Target, a copper amine oxidase-like N-terminal domain-containing protein from Anaerotignum (possibly one domain of it): MQVLKEDFIVLEQFYPNAQIDSQQICLSLNNNTLTVNGIEKSVRVSPYISENGYVMLPLRELATALPNLEVAWDKERNTACLYTADRWHDLLAEIPLESQTASFHGQPLALREPATEKDGRTFLSLRDAANICGIRNSEITWDAETQTVRIDKDFITYT

Starting design, a 70-residue minibinder: QWRIYISFANTESKEPAEEVLKEFKEILKKLKPEDVDEEERREKFRELAKKYAEKGVYVFFNFEVEEREQ

The predicted pose of the binder on its target:
């Protein structure tokens, strides 16, 4: 957060309409509802806990809740792919199903759990999904009482 | 119109994020919006993101979105 505020001041010199945008995302275990900025949406899947104790998040639903990411499925390689959500459509990450290795900008990434298919969706552990989607640990809160993952993600946006 | 989104992940230390933002600022100084090809600016920021991916720092830039998604 502090780093973004300092850069907001510098970027205003070049982009006078720069602002910090926030996305508040909530997902709960055994709950097919995703909340974005307080607005509930029905989703086909819910987070679950793996046998190794990791909270597993559905990649597509998480990435779609973020304004800067687009997810596509590569059927031939059984791979989820993340792209920039802009006209350039640059490849950011590749996540093959059942693999413990993904890639980000061509660099291999070890996953804590294999990318797992469940109910037609690709799931990653919370930390791995967050890394691939650009979410810092300080932006994540786990509430064990409500079994809810809360993400408070800030962006610097220039228009 | 276009938008730039800057996001950082996978770092609990300010030092890598401060280094990335310092380089980002230098690129902005050299490649002002009125003076440069958008593709040249995009390529420099992609190079920056790739450089830090090799260090395990996840950096995200988006350029030029015709409609803002929200």
């Amino acid at each position: 957060m502090q780093v973004l505020k300092e850069d907001f001041i510098v970027l205003e010199q070049f982009y006078p309409n720069a602002q910090i945008d926030s996305q508040q995302i909530c997902l709960s275990l055994n709950n097919n509802t995703l909340t974005v900025n307080g607005i509930e949406k029905s989703v086909r899947v819910s987070p679950y806990i793996s046998e190794n104790g990791y909270v597993m998040l559905p990649l597509r639903e998480l990435a779609t809740a973020l304004p800067n990411l687009e997810v596509a499925w590569d059927k031939e390689r059984n791979t989820a792919c993340l792209y920039t959500a802009d006209r350039w459509h640059d490849l950011l990450a590749e996540i093959p199903l059942e693999s413990q290795t993904a890639s980000f900008h061509g660099q291999p990434l070890a996953l804590r759990e294999p990318a797992t298919e469940k109910d037609g969706r690709t799931f990653l552990s919370l930390r791995d999904a967050a890394n691939i989607c650009g979410i810092r640990n300080s932006e994540i809160t786990w509430d064990a009482e409500t079994q809810t993952v809360r993400i408070d993600k800030d962006f610097i946006t220039y228009t | 119109q276009w938008r730039i989104y800057i996001s950082f992940a996978n770092t609990e230390s300010k030092e890598p994020a401060e280094e990335v933002l310092k380089e980002f600022k230098e690129i902005l100084k050299k490649l002002k919006p009125e003076d440069v090809d958008e593709e040249e600016r995009r390529e420099k920021f992609r190079e920056l993101a790739k450089k830090y991916a090799e260090k395990g720092v996840y950096v995200f830039f988006n350029f030029e979105v015709e409609e803002r998604e929200q």

The binder has two strands and two helices. Its first strand lies along the target's G134 and F155 to Y158, and its second covers a hydrophobic patch around L69, L92 and F104. Its first helix meets the target's V10, L11 and Y15, and its second runs past R87, W88, D90 and H105.

Every structure and every effect on binding here comes from computer prediction, not measurement. Each round mutates the working design, the best so far, and is compared with it.

Problem: What does E38Y, in the binder's second helix, do?

Solution: It is predicted to be harmless, but no improvement, and is not kept. The glutamate forms a salt bridge with the target's R87, whereas tyrosine leans on neighbouring W88. Aromatic packing may offset the lost charge pair.

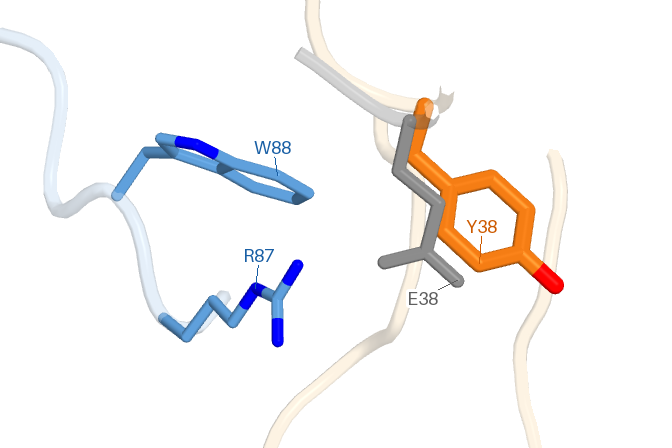
E38Y beside the target's R87 and W88, with the old side chain gray, the new one orange and target residues blue. These views use one predicted model apiece and draw its polar contacts as dashes; some don't hold up in repeat predictions, and the text doesn't count them.

Problem: How does I4V, in the first strand, fare?

Solution: Predicted binding is about the same, so isoleucine stays. The shorter valine only grazes the target's Y158, which isoleucine packs against. The binder's I6 gains a backbone hydrogen bond with the target's I156, possibly compensating.

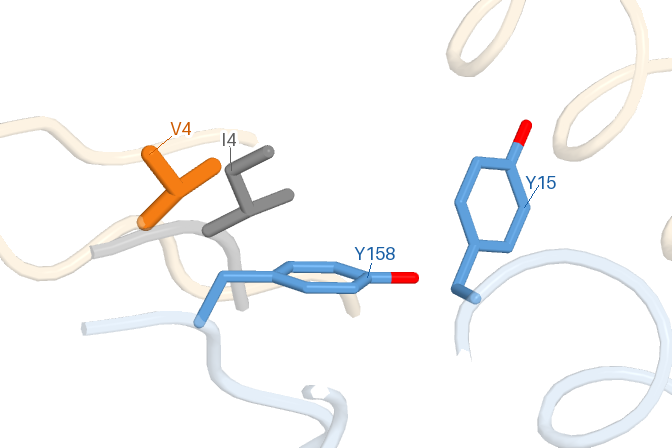
I4V with the target's Y15 and Y158.

Problem: What follows from K25M, in the first helix?

Solution: Predicted binding is stronger, and M25 enters the working design. Lysine rests on the target's V10, while methionine reaches L11, F14 and Y15, a greasy surface that probably prefers an uncharged side chain. The binder's I4 and I6 also gain backbone hydrogen bonds with the target's Y158 and I156.

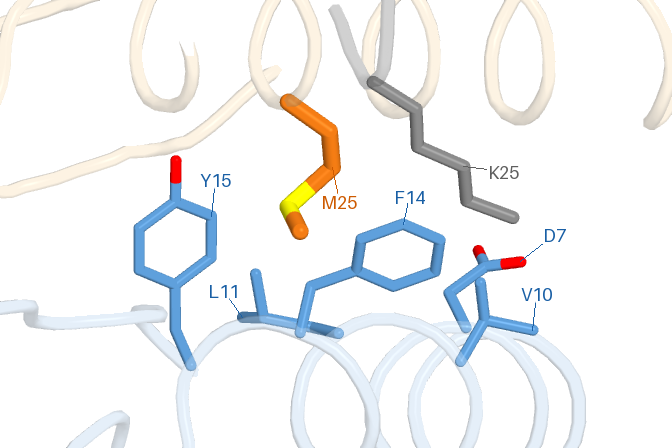
K25M among the target's V10, L11, F14 and Y15.

Problem: What is the effect of R42H, in the second helix?

Solution: Predicted affinity is lower, and arginine stays. Both side chains pack on the target's W88, but the salt bridge to D90 becomes a hydrogen bond. Histidine is shorter and mostly neutral, so the lost charge pairing may be the cost in this design.

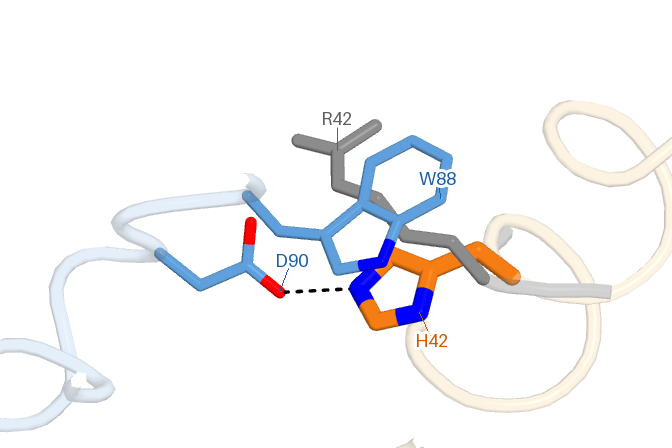
R42H with the target's W88 and D90.

Problem: How do I4L and I6M in the first strand combine with N62T in the second?

Solution: Predicted affinity hardly moves, and none is kept. Positions 4 and 6 retain their backbone bonds to the target's Y158 and I156, which do not directly involve side chains. Threonine preserves the hydrogen bond to the target's N68 backbone and adds packing on T84, A85 and D86, without net gain.

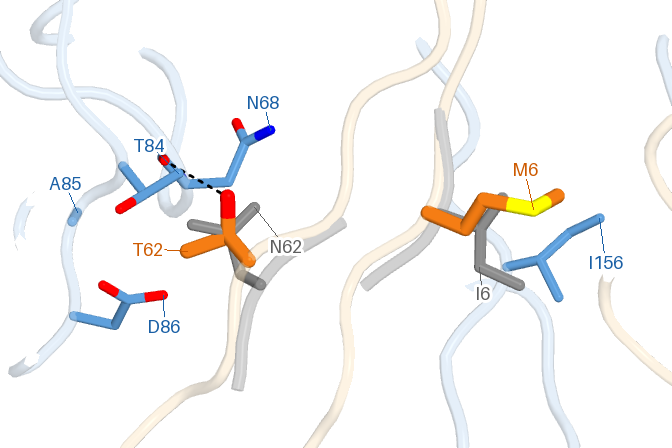
N62T and I6M with the target's N68, T84, A85, D86 and I156.

Problem: What comes of K14R, in the loop after the first strand, with F63M in the second strand?

Solution: The result is a poorer predicted binder and is set aside. Arginine keeps the salt bridge to the target's E6 and adds a bond to its backbone, but leaves V3. Methionine retains the backbone bond to the target's D86 and touches W88. These contacts do not clearly explain the decline.

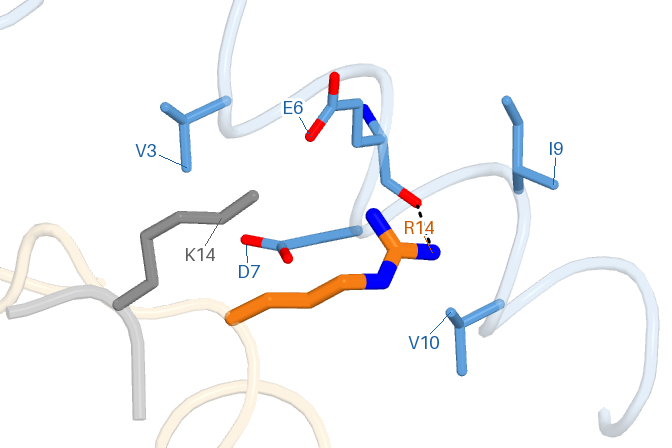
K14R near the target's V3, E6, D7 and V10.

Problem: Does E64R, a charge reversal in the second strand, change anything?

Solution: It is predicted to be harmful and is dropped. Glutamate has no lasting contact with the target and arginine only brushes P67, so the contacts offer no reason.

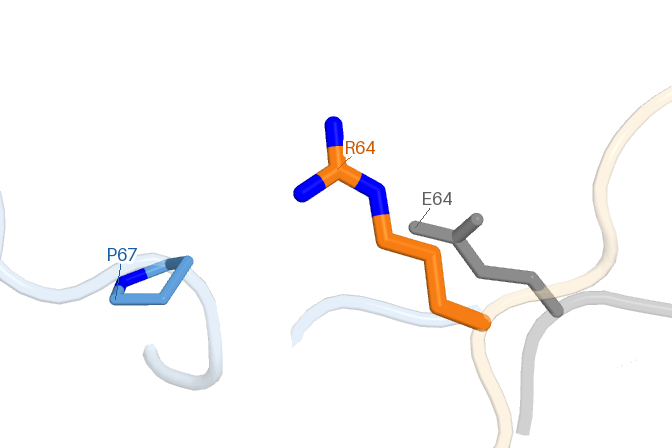
E64R beside the target's P67.

Problem: How do I4L and F8V, both in the first strand, perform?

Solution: The design is predicted to bind more tightly, and both carry forward. Leucine keeps the backbone bond with the target's Y158, while valine makes less contact with R136 than phenylalanine does. The binder's S7 gains a hydrogen bond to the target's K153, and M25 reaches Y158. The strand may sit better, though neither mutation is tested alone.

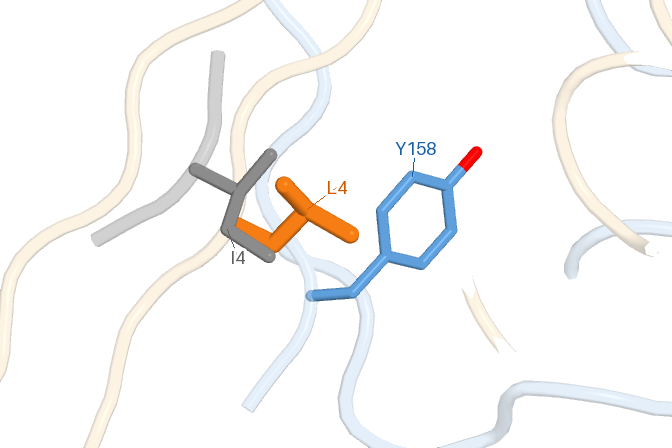
I4L beside the target's Y158.

Problem: What happens with Y5M, in the first strand?

Solution: Predicted binding is weaker, so tyrosine remains. Its ring spans the target's N68, F155 and T157, whereas methionine holds only F155. A thin, flexible chain probably covers this surface less well.

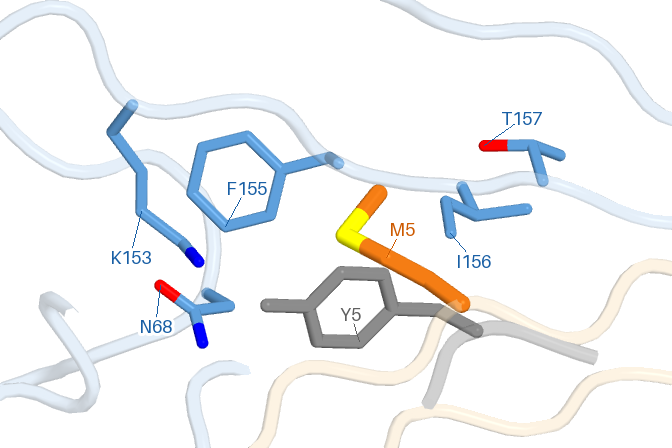
Y5M with the target's N68, F155 and T157.

Problem: What about Y5R in the first strand, K14E in the loop and E18M in the first helix?

Solution: Predicted affinity is far lower, and the set is discarded. Arginine touches the target's P67 and F155 but gives up N68 and T157. The new E14 and M18 rest on the target's V3 and D7, and the binder's R42 loses a salt bridge to D86. Losing tyrosine may contribute, as in the previous round, but the causes cannot be separated.

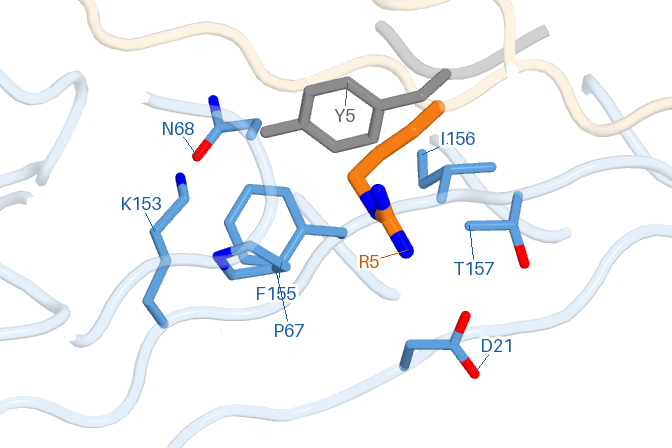
Y5R with the target's P67, N68, F155 and T157.

Problem: How does the binder respond to V8E in the first strand and E12W in the loop?

Solution: It is predicted to bind much more weakly, and neither is kept. Glutamate forms a salt bridge with the target's R136, which valine only skims, and tryptophan finds L109 and N131, where E12 has no stable contact. However, the binder shifts, and its L4 loses the backbone bond to the target's Y158. The local gains may come at the expense of overall fit.

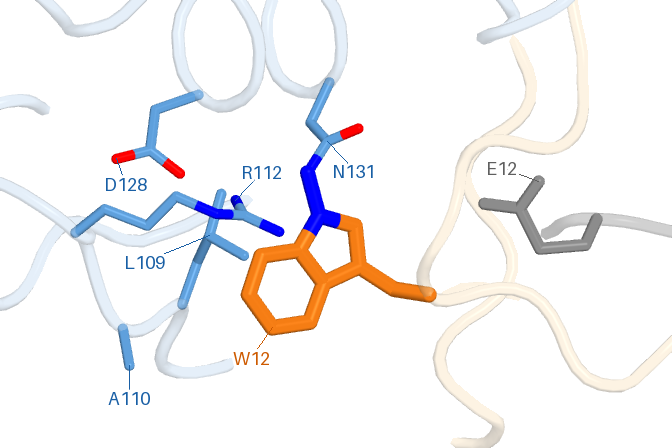
E12W near the target's L109 and N131, with the old binder laid onto the new pose.

Problem: What results from S13P in the loop, E18P in the first helix and E38N in the second?

Solution: This is a far poorer predicted binder and goes no further. P13 gains contact with the target's F104, P18 loses a faint one with V10, and N38 forfeits the R87 salt bridge. The pose changes, and the binder's M25 leaves the target's Y15 and Y158. Proline lacks a backbone NH and may distort the first helix.

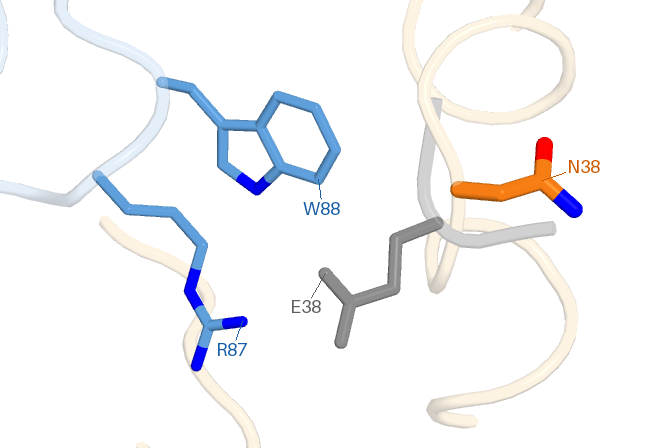
E38N with the target's R87 and W88.

Problem: How do A9V in the first strand, K14E in the loop and R42H in the second helix fare together?

Solution: Predicted affinity is higher, and all three join the working design. Alanine touches only the target's G134, while the larger valine also packs on N131, I135 and R136. E14 hydrogen bonds to the target's N137, where lysine has no steady partner, and the binder's V8 gains a backbone bond to R136. H42 trades salt bridges with the target's D86 and D90 for a hydrogen bond to D90. Since R42H alone is predicted to hurt, the benefit plausibly comes from the other mutations.

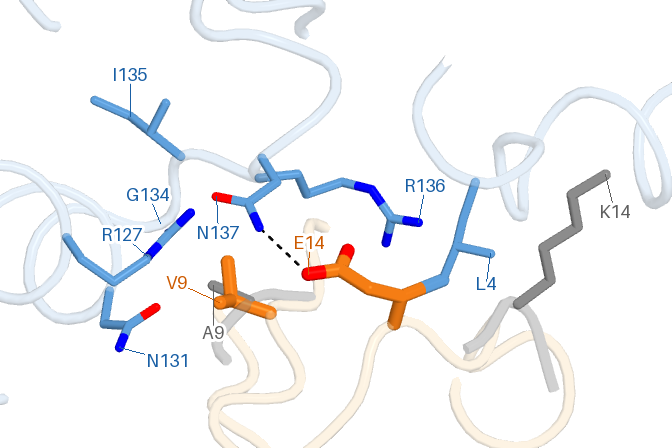
A9V and K14E with the target's N131, G134, I135, R136 and N137.

Problem: What do A17K in the loop, E38V in the second helix and F60W in the second strand do?

Solution: Predicted binding is much weaker, and the working design stands. Lysine puts a positive charge near the target's R136, and valine loses the R87 salt bridge. Tryptophan keeps phenylalanine's hydrophobic partners and adds the target's L82, but the binder moves and loses its bonds to Y158 and N137. Repulsion or crowding could be responsible.

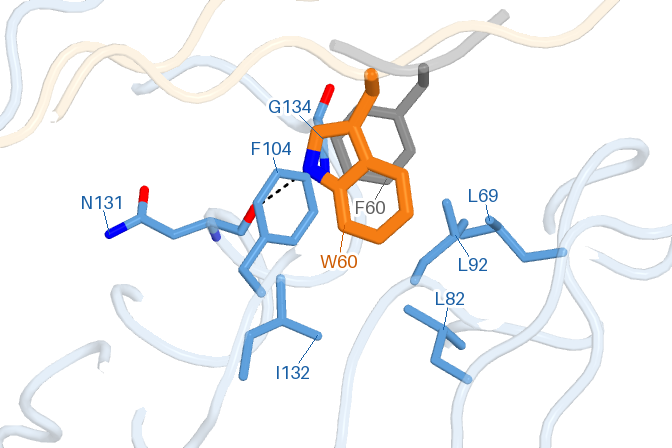
F60W among the target's L69, L82, L92, F104 and I132.

Problem: What is the outcome of Q1L at the binder's N-terminus with L4K and Y5F in the first strand?

Solution: The combination is predicted to be very harmful and is dropped. Position 1 still makes no steady contact. K4 keeps the backbone bond to the target's Y158, and F5 extends from F155 to P67, N68 and T157. Yet the binder repositions, its W2 leaving the target's Y158 and T159 and its S7 losing the bond to G134. These losses may outweigh the added packing.

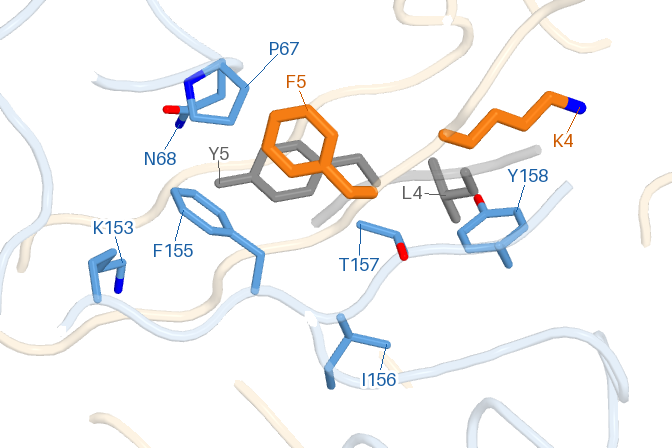
Y5F and L4K with the target's P67, N68, F155, T157 and Y158.

Problem: What does K50D do in the second helix?

Solution: The design is predicted to bind more weakly, so lysine stays. Its long chain lies against the target's H105, which aspartate fails to engage, probably because it is too short. The binder's A53 loses H105 too, although Y58 and F60 pick it up.

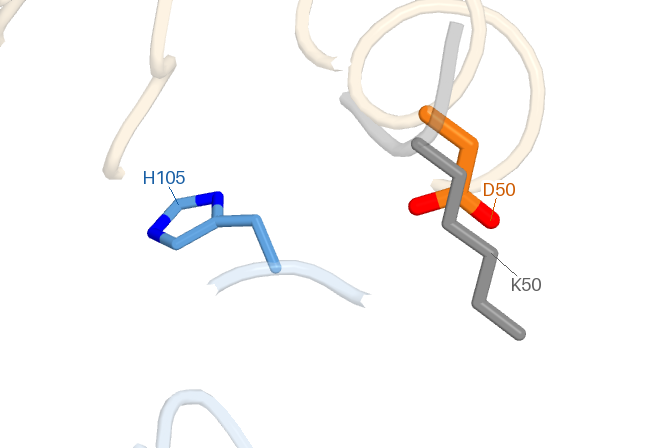
K50D beside the target's H105.

Problem: How does E39R in the second helix pair with N62T in the second strand?

Solution: Predicted affinity is lower, and neither is adopted. Arginine packs on the target's W88 as glutamate does. Threonine exchanges a hydrogen bond with the target's D86 for one with the N68 backbone. N62T also appears in an earlier neutral round, so suspicion leans toward E39R, whose charge may sit poorly near the target's R87, but this is uncertain.

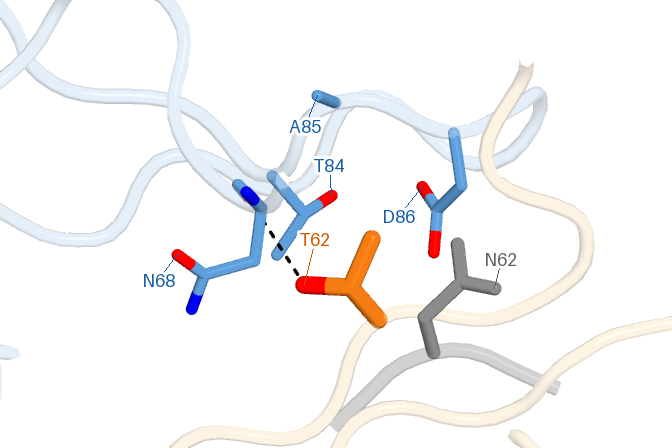
N62T with the target's N68, A85 and D86.

Problem: What follows from L4Y in the first strand with T11F and E14M in the loop?

Solution: Predicted binding is far weaker, and the mutations are discarded. Y4 keeps the backbone bond to the target's Y158, and F11 adds L109 to its N131 contact. M14 touches the target's V3 and R136 but cannot make glutamate's hydrogen bond to N137, and the binder's V9 loses N131, I135 and R136. The bulkier loop may pry that region away.

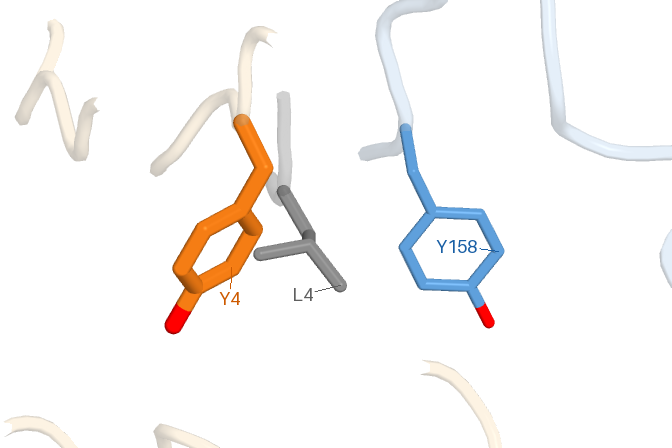
L4Y beside the target's Y158.

The best design carries I4L, F8V, A9V, K14E, K25M and R42H, and is a far better predicted binder than the start, with a confidently modelled interface: QWRLYISVVNTESEEPAEEVLKEFMEILKKLKPEDVDEEERHEKFRELAKKYAEKGVYVFFNFEVEEREQ

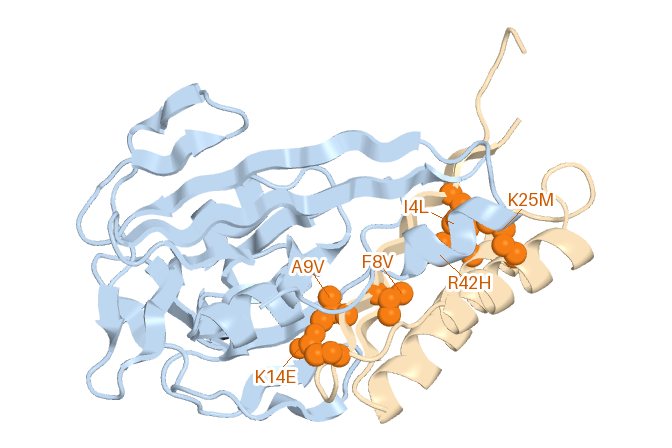
The whole final complex, with the target pale blue, the binder pale orange and side chains that differ from the start as orange spheres.

Against this target, the predictions favor a first strand held at both ends. Binder position 4, aliphatic in the best design, pairs its backbone with the target's Y158, and tyrosine at 5 covers F155. S7 bonds to the target's G134 and K153, while valines at 8 and 9 and glutamate at 14 engage the stretch from N131 to N137, though these three are never tested alone.

They also favor methionine at binder position 25, on the hydrophobic surface around the target's Y15, and a long side chain such as lysine at 50 against H105. The binder's Y58 and F60 cover the patch around the target's F104, and E38, H42 and R46 supply polar partners for R87 and D90.

The predictions disfavor methionine at 5, arginine at 64 and aspartate at 50. With less certainty, they argue against proline in the first helix, positive charge near the target's R136, and bulky aromatics at binder positions 11 and 12 or tryptophan at 60. Extra local contacts do not raise predicted affinity in the rounds where the whole binder shifts.